The target is human myosin phosphatase Rho-interacting protein (MPRIP).

Target sequence: KPIYGGWLLLAPDGTDFDNPVHRSRKWQRRFFILYEHGLLRYALDEMPTTLPQGTINMNQCTDVVDGEGRTGQKFSLCILTPEKEHFIRAETKEIVSGWLEMLMVYPR

Starting nanobody: EVQLVESGGGLVQPGGSLRLSCAASGFRFSDYAMAWYRQAPGKGRELVARIYSGGSTYYADSVKGRFTISRDNAKNTLYLQMNSLRPEDTAVYYCAAKLYYGRIDYTESAYDYWGQGTLVTVSS

A model of the two together, with the target as the first chain:
């Protein structure tokens, strides 16, 4: 059921990178799990049984795009949904590329 | 070059204790889930304990309460504290590593790197 996972940095909910106050916010280290049916959940540790801090329904995702222009950070992605934008950042190009390949199958 | 080198095995009487170490090099240790497996003569390898990159642990039922897995990311070292040892704990103990990102699969075949093993013999 879970098919992909890893540690990523997640921008706090509601971060507006055009707002200087928001740009000082610390990104949150979360363990992300992608499930076969398109649920992307994140939690404080890598155990699948840990209660998630949040979820992203990739079946409602409208786009997954490079995040560097918005965030100023290398190896970042923006996951666009009707409700909000989610910004994630990986430590290396290899990690972010693997996530992009897994996530980009969902946008319409 | 990735290396996992186990140490600390030896002969011990039932009820005794041993502490195994696994020194890791050639990869970013903190990115990996780490595990101890063991293989008794003539048997397949079985999971003993796993510690995830974030520090959460899992234990096989046969060792729960007696063994403690831990890691020191600053020293790139994995540990197994084995207490209340029994003759059935006799086996070669292997250190294994799996990258924290990618496919979610913690079966034996999904581990990326393995050590050469250290022998633990529990006998009178």
């Amino acid at each position: 059921k879970p098919i992909y996972g890893g540690w990523l940095l997640l921008a706090p909910d509601g971060t507006d990178f055009d707002n200087p106050v928001h740009r000082s916010r610390k990104w949150q280290r979360r363990f992300f799990i992608l499930y076969e049916h398109g649920l992307l959940r994140y939690a404080l540790d890598e155990m699948p049984t840990t209660l998630p801090q949040g979820t992203i329904n990739m079946n409602q995702c409208t786009d997954v795009v490079d995040g560097e222009g918005r965030t100023g950070q290398k190896f970042s992605l923006c996951i666009l949904t009707p409700e909000k934008e989610h910004f994630i950042r990986a430590e290396t190009k290899e990690i972010v590329s693997g996530w992009l390949e897994m996530l980009m199958v969902y946008p319409r | 070059e990735v290396q996992l080198v186990e140490s600390g095995g030896g002969l011990v009487q039932p009820g005794g204790s041993l502490r195994l170490s696994c020194a890791a090099s050639g990869f970013r240790f903190s990115d990996y889930a780490m595990a101890w497996y063991r293989q008794a003569p003539g048997k397949g390898r079985e999971l003993v304990a796993r510690i995830y990159s974030g520090g959460s642990t899992y234990y096989a039922d046969s060792v729960k309460g007696r063994f403690t897995i831990s890691r020191d990311n600053a020293k790139n070292t994995l540990y197994l504290q084995m207490n209340s040892l029994r003759p059935e704990d006799t086996a070669v103990y292997y250190c294994a590593a799996k990258l924290y990102y990618g496919r979610i699969d913690y079966t034996e075949s999904a581990y990326d790197y393995w050590g050469q093993g250290t022998l633990v013999t529990v006998s009178s």

Every structure and outcome here is a computed prediction, untested by experiment.

## Step 1: Positions 28, 30 and 31

Can R28→T, S30→D and D31→R, in the binder's CDR1 loop, be regarded as beneficial? No, they are predicted to be detrimental. Neither version docks reliably, so contacts offer no explanation. The starting design remains the incumbent, the best so far.

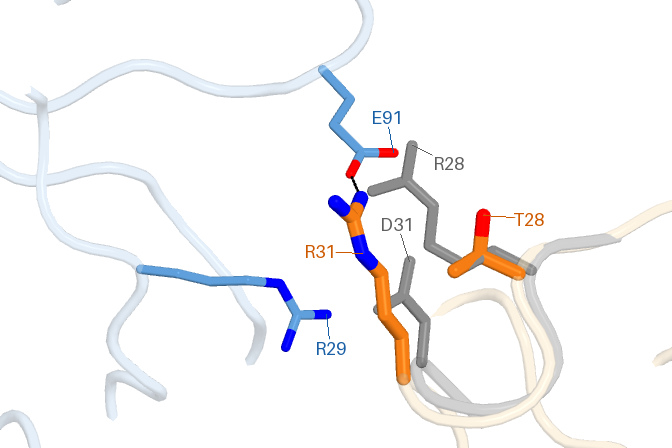
Binder changes D31→R and R28→T are overlaid near target R29 and E91, with old side chains gray, new ones orange and target residues blue. These views use one predicted model apiece and draw its polar contacts as dashes; the discussion ignores those that don't recur across predictions.

## Step 2: Positions 30 and 31

Does a binder with S30→D and D31→Y retain less affinity than the incumbent? Yes, it is predicted to retain less. Its placement is still uncertain, and both CDR1 changes are dropped.

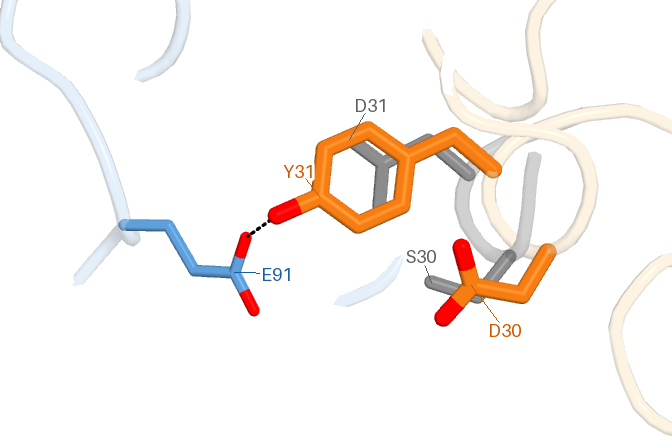
Binder changes D31→Y and S30→D appear with target E91.

## Step 3: Positions 99 and 101

How do L99→Y and Y101→T, in CDR3, affect the binder? The variant is predicted to outperform the incumbent by far, and replaces it. A credible binding arrangement emerges, with binder Y99 against target W7 and binder T101 grazing target G5 and G6. A smaller residue at 101 may let the loop approach this strand, though neither change is tested alone.

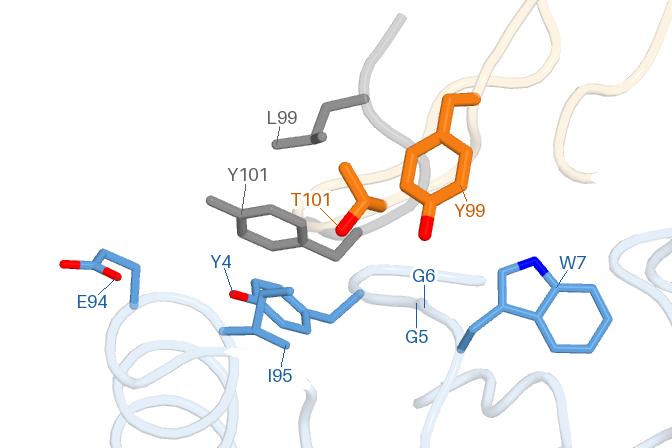
Binder changes Y101→T and L99→Y appear with target Y4, G5, G6, W7, E94 and I95.

## Step 4: Positions 30, 99, 101 and 109

How does a binder with S30→E, Y99→L, T101→R and S109→D stack up? It comes out ahead in predicted binding, and all four changes carry forward.

The restored L99 only brushes target W7, while R101 leaves the target's glycines to rest on its helix residue I95, plausibly using arginine's long hydrocarbon stem. Binder positions 30 and 109 make no lasting contact before or after. Elsewhere, binder D31 settles against target W7, and binder Y52 against target D45. No single change can claim the gain.

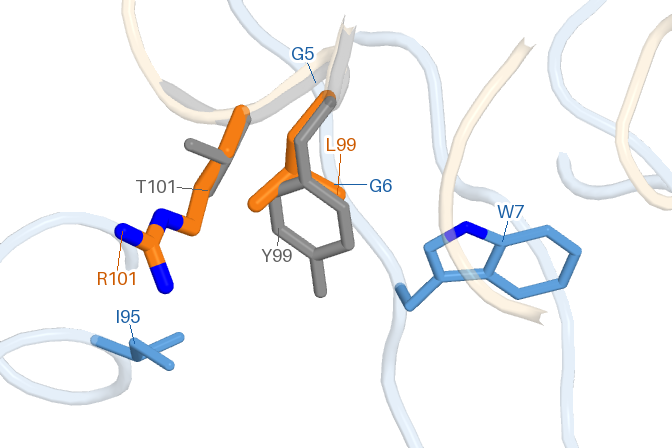
Binder changes T101→R and Y99→L appear with target G5, G6, W7 and I95.

## Step 5: Position 33

Is A33→T, in CDR1, beneficial for engaging the target? Yes, slightly, by prediction, and it is kept. Alanine forms a backbone hydrogen bond with target loop residue E46; threonine also bonds to E46 and brings a hydroxyl suited to a carboxylate. Binder Y52 and S56 lose their contacts with target D45, which may limit the benefit.

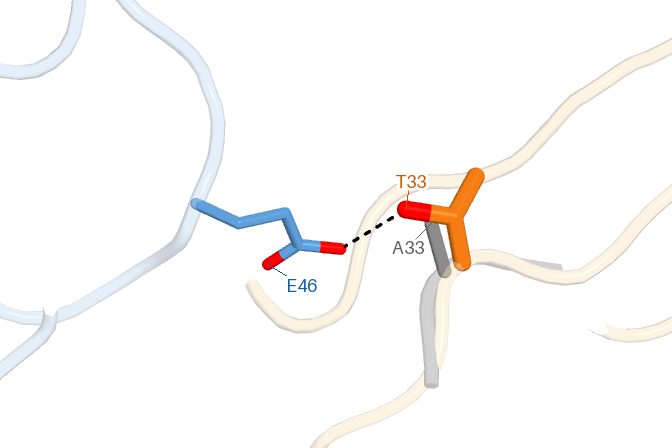
Binder change A33→T appears with target E46.

## Step 6: Positions 30 and 109

Do E30→T and D109→G leave the binder with less affinity? Yes, far less is predicted, so the incumbent stays. Neither original residue holds the target steadily, yet the variant no longer docks reliably. The contacts do not explain this.

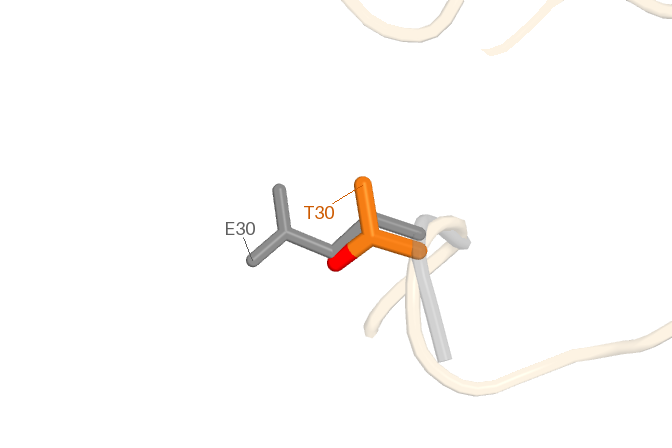
Binder change E30→T is overlaid, with no target residue near enough to draw.

## Step 7: Positions 30, 107 and 109

What do E30→S, T107→K and D109→G do to the binder? It is expected to underperform the incumbent, and is set aside. S30 gains a faint touch on target W7, while CDR3 positions 107 and 109 still lack stable contacts. Binder Y106 loses its packing against target I33, a possible indirect cost.

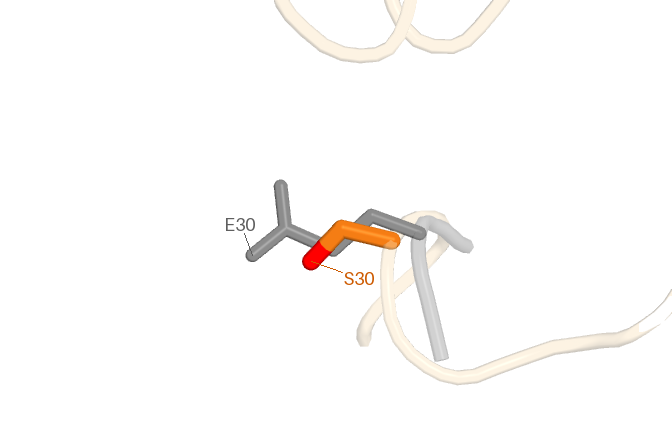
Binder change E30→S is shown with no target residue in drawing range.

## Step 8: Positions 30, 55 and 109

Where does a binder with E30→S, G55→K and D109→G stand? Behind the incumbent in predicted binding, so it is dropped. None of these positions, including 55 in CDR2, steadily contacts the target in either version.

Binder Y52 and S56 regain target D45, binder S53 bonds to target W7, and a close pairing of positive charges, binder R28 with target R29, disappears. However, binder D31 loses its backbone hydrogen bond and packing with target W7, which may outweigh those gains.

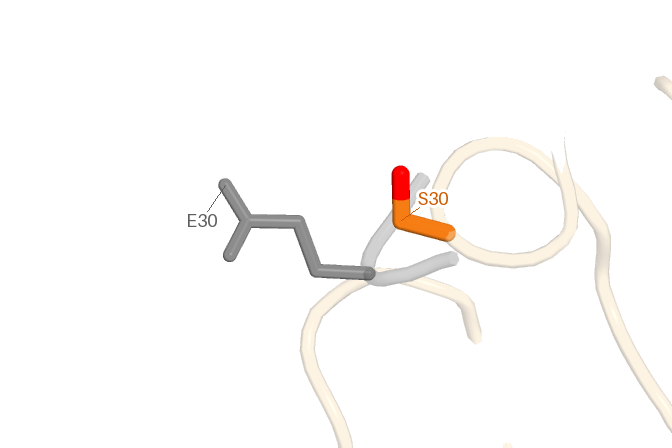
Binder change E30→S appears without any nearby target residue.

## Step 9: Positions 30, 104 and 109

Can E30→S, I104→L and D109→G be counted as helping the binder? No, they are predicted to be inconsequential, and are not kept. In CDR3, I104 lies against target P2, Y4 and G5 and bonds backbone to backbone with target I3. Leucine keeps only Y4 and G5 but adds target I33, perhaps compensating.

Binder Y106 loses target P2 and I33, and binder G54 its bond to target D45. Binder positions 30 and 109 stay unengaged.

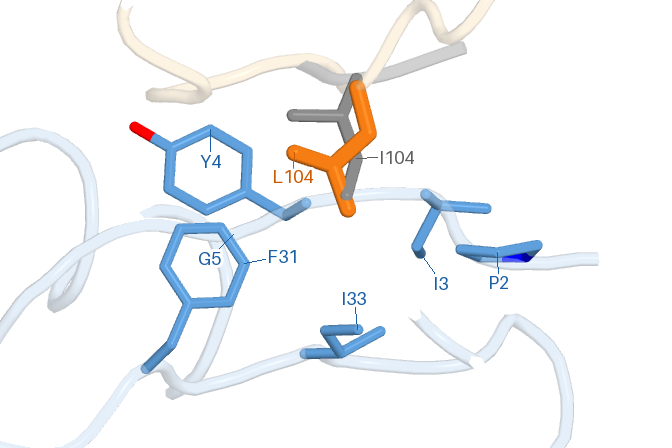
Binder change I104→L appears with target P2, I3, Y4, G5, F31 and I33.

## Step 10: Position 103

Does the CDR3 variant R103→H retain less affinity than the incumbent? No, it is predicted to hold slightly more, and takes over. Arginine only skims target I3 and Y4, whereas histidine hydrogen-bonds to the I3 backbone and nestles against target Y4 and M102. Its compact ring seems to suit this spot between strand and helix.

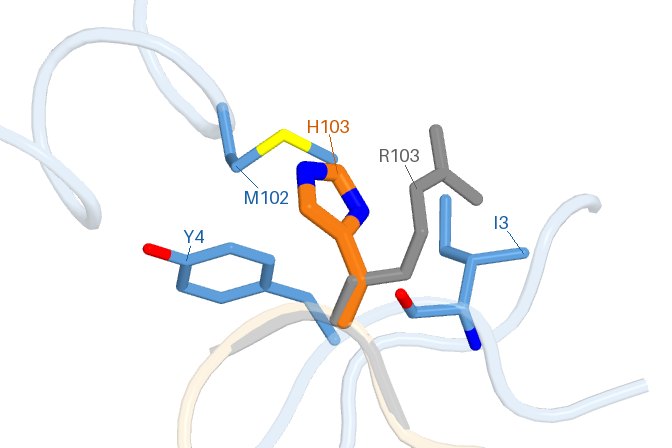
Binder change R103→H appears with target I3, Y4 and M102.

## Step 11: Position 104

How does I104→Y affect the binder? It is predicted to underperform by a wide margin, so isoleucine stays. Tyrosine keeps target P2, Y4 and G5 and adds I3, F31 and I33, with a backbone bond to I3. Binder R28 also meets target R29.

But binder Y106 loses target P2 and I33. The bulky ring may displace this neighbour, so more contacts at one position need not mean a better interface.

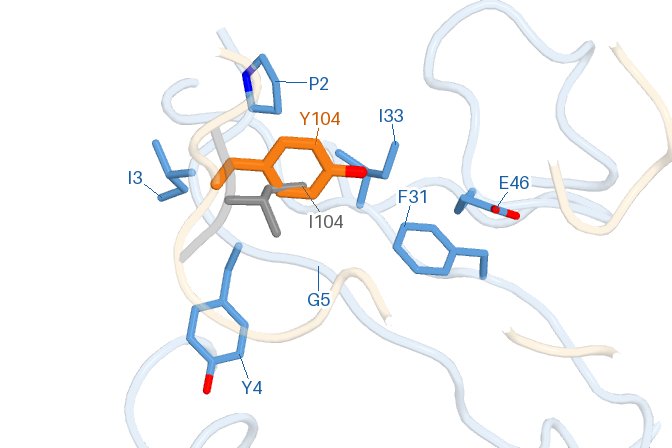
Binder change I104→Y appears with target P2, I3, Y4, G5, F31, I33 and E46.

## Step 12: Positions 31, 55 and 56

How does a binder with D31→Y, G55→Y and S56→L compare? It falls behind in modelled binding, and the incumbent stands. Y31 preserves the contacts with target W7 and removes a negative charge near target E91, but trades a salt bridge with target R29 for packing.

In CDR2, position 55 loses its light touch on target D45, binder G54 loses its bond there, and L56 rests on target M47 as serine does. Binder E30 gains a salt bridge to target R29 and binder I104 reaches target I33, apparently without offsetting the losses.

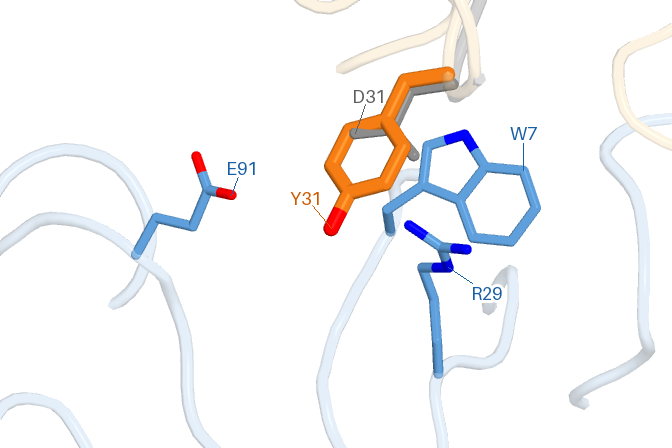
Binder change D31→Y appears with target W7, R29 and E91.

## Step 13: Positions 30, 103 and 109

Are E30→Y, H103→R and D109→G beneficial to the binder? No, predicted binding is about level, and none is adopted. Unlike glutamate, Y30 engages target R29, through packing and a backbone hydrogen bond. R103 keeps target Y4 but loses I3 and M102, while position 109 remains uninvolved.

Binder S53 exchanges target E46 for W7 and R29, and binder G54 releases target D45. Gains and losses may cancel.

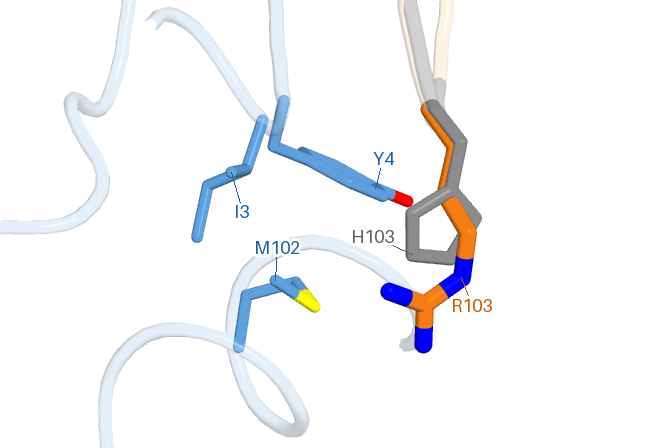
Binder change H103→R appears with target I3, Y4 and M102.

## Step 14: The same three positions

Do E30→S, H103→R and D109→G cost the binder affinity? No, it is expected to retain about the same, and the incumbent stays. R103 lies against target Y4 and M102 without histidine's bond to I3. Binder S30 now grazes target W7, binder R28 leans on target R29, and position 109 still has no steady partner.

Since E30→S and D109→G are tolerated here and in step 9, the lysines become the likelier culprits in steps 7 and 8.

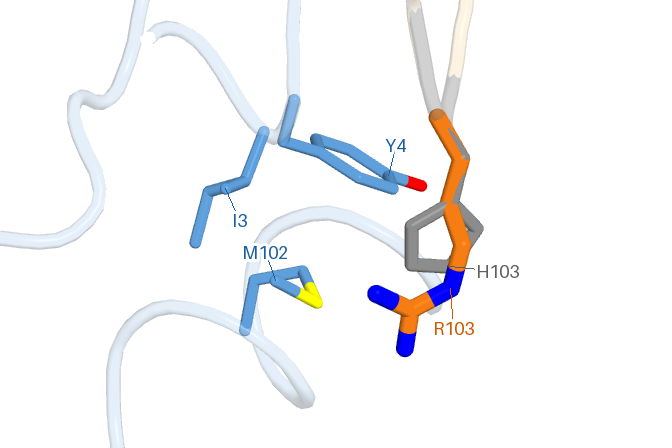
Binder change H103→R is shown beside target I3, Y4 and M102.

## What the target asks of a binder

The best design comes from step 10 and is predicted to bind far better than the start. It carries S30→E, A33→T, Y101→R, R103→H and S109→D.

Final sequence: EVQLVESGGGLVQPGGSLRLSCAASGFRFEDYTMAWYRQAPGKGRELVARIYSGGSTYYADSVKGRFTISRDNAKNTLYLQMNSLRPEDTAVYYCAAKLYRGHIDYTEDAYDYWGQGTLVTVSS

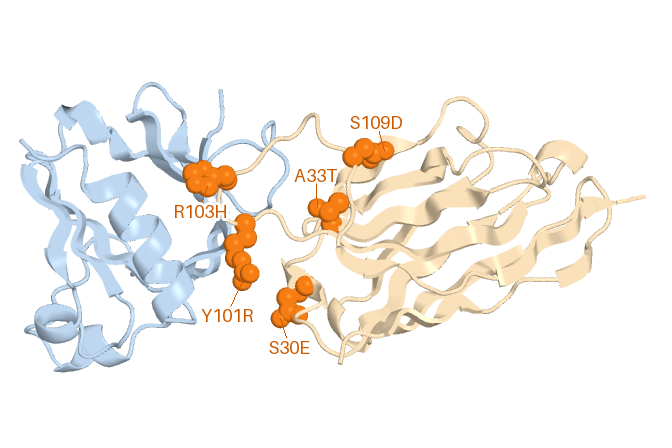
The final complex shows the target in pale blue, the binder in pale orange and side chains that differ from the start as orange spheres.

The predictions favor a CDR3 fitted along the target's first strand, with binder G102 bonding backbone to backbone with target G5. They slightly prefer histidine at 103, and favor an aliphatic residue at 104 that leaves room for binder Y106 on target P2, I33 and P48. Binder Y100 lays its ring against target F31 and E46, and the long binder R101 reaches target I95.

In CDR1 and CDR2, they favor complementary charges, pairing binder R28 with target E91 and binder D31 with target R29, while D31 also holds target W7. Small hydroxyl residues at binder 33 and 53 bond to target E46, binder G54 bonds to target D45, and binder Y52 and S56 cover target M47.

They argue against tyrosine at binder 104 and, less cleanly, lysine at 55 or 107, replacing D31, and combining E30→T with D109→G.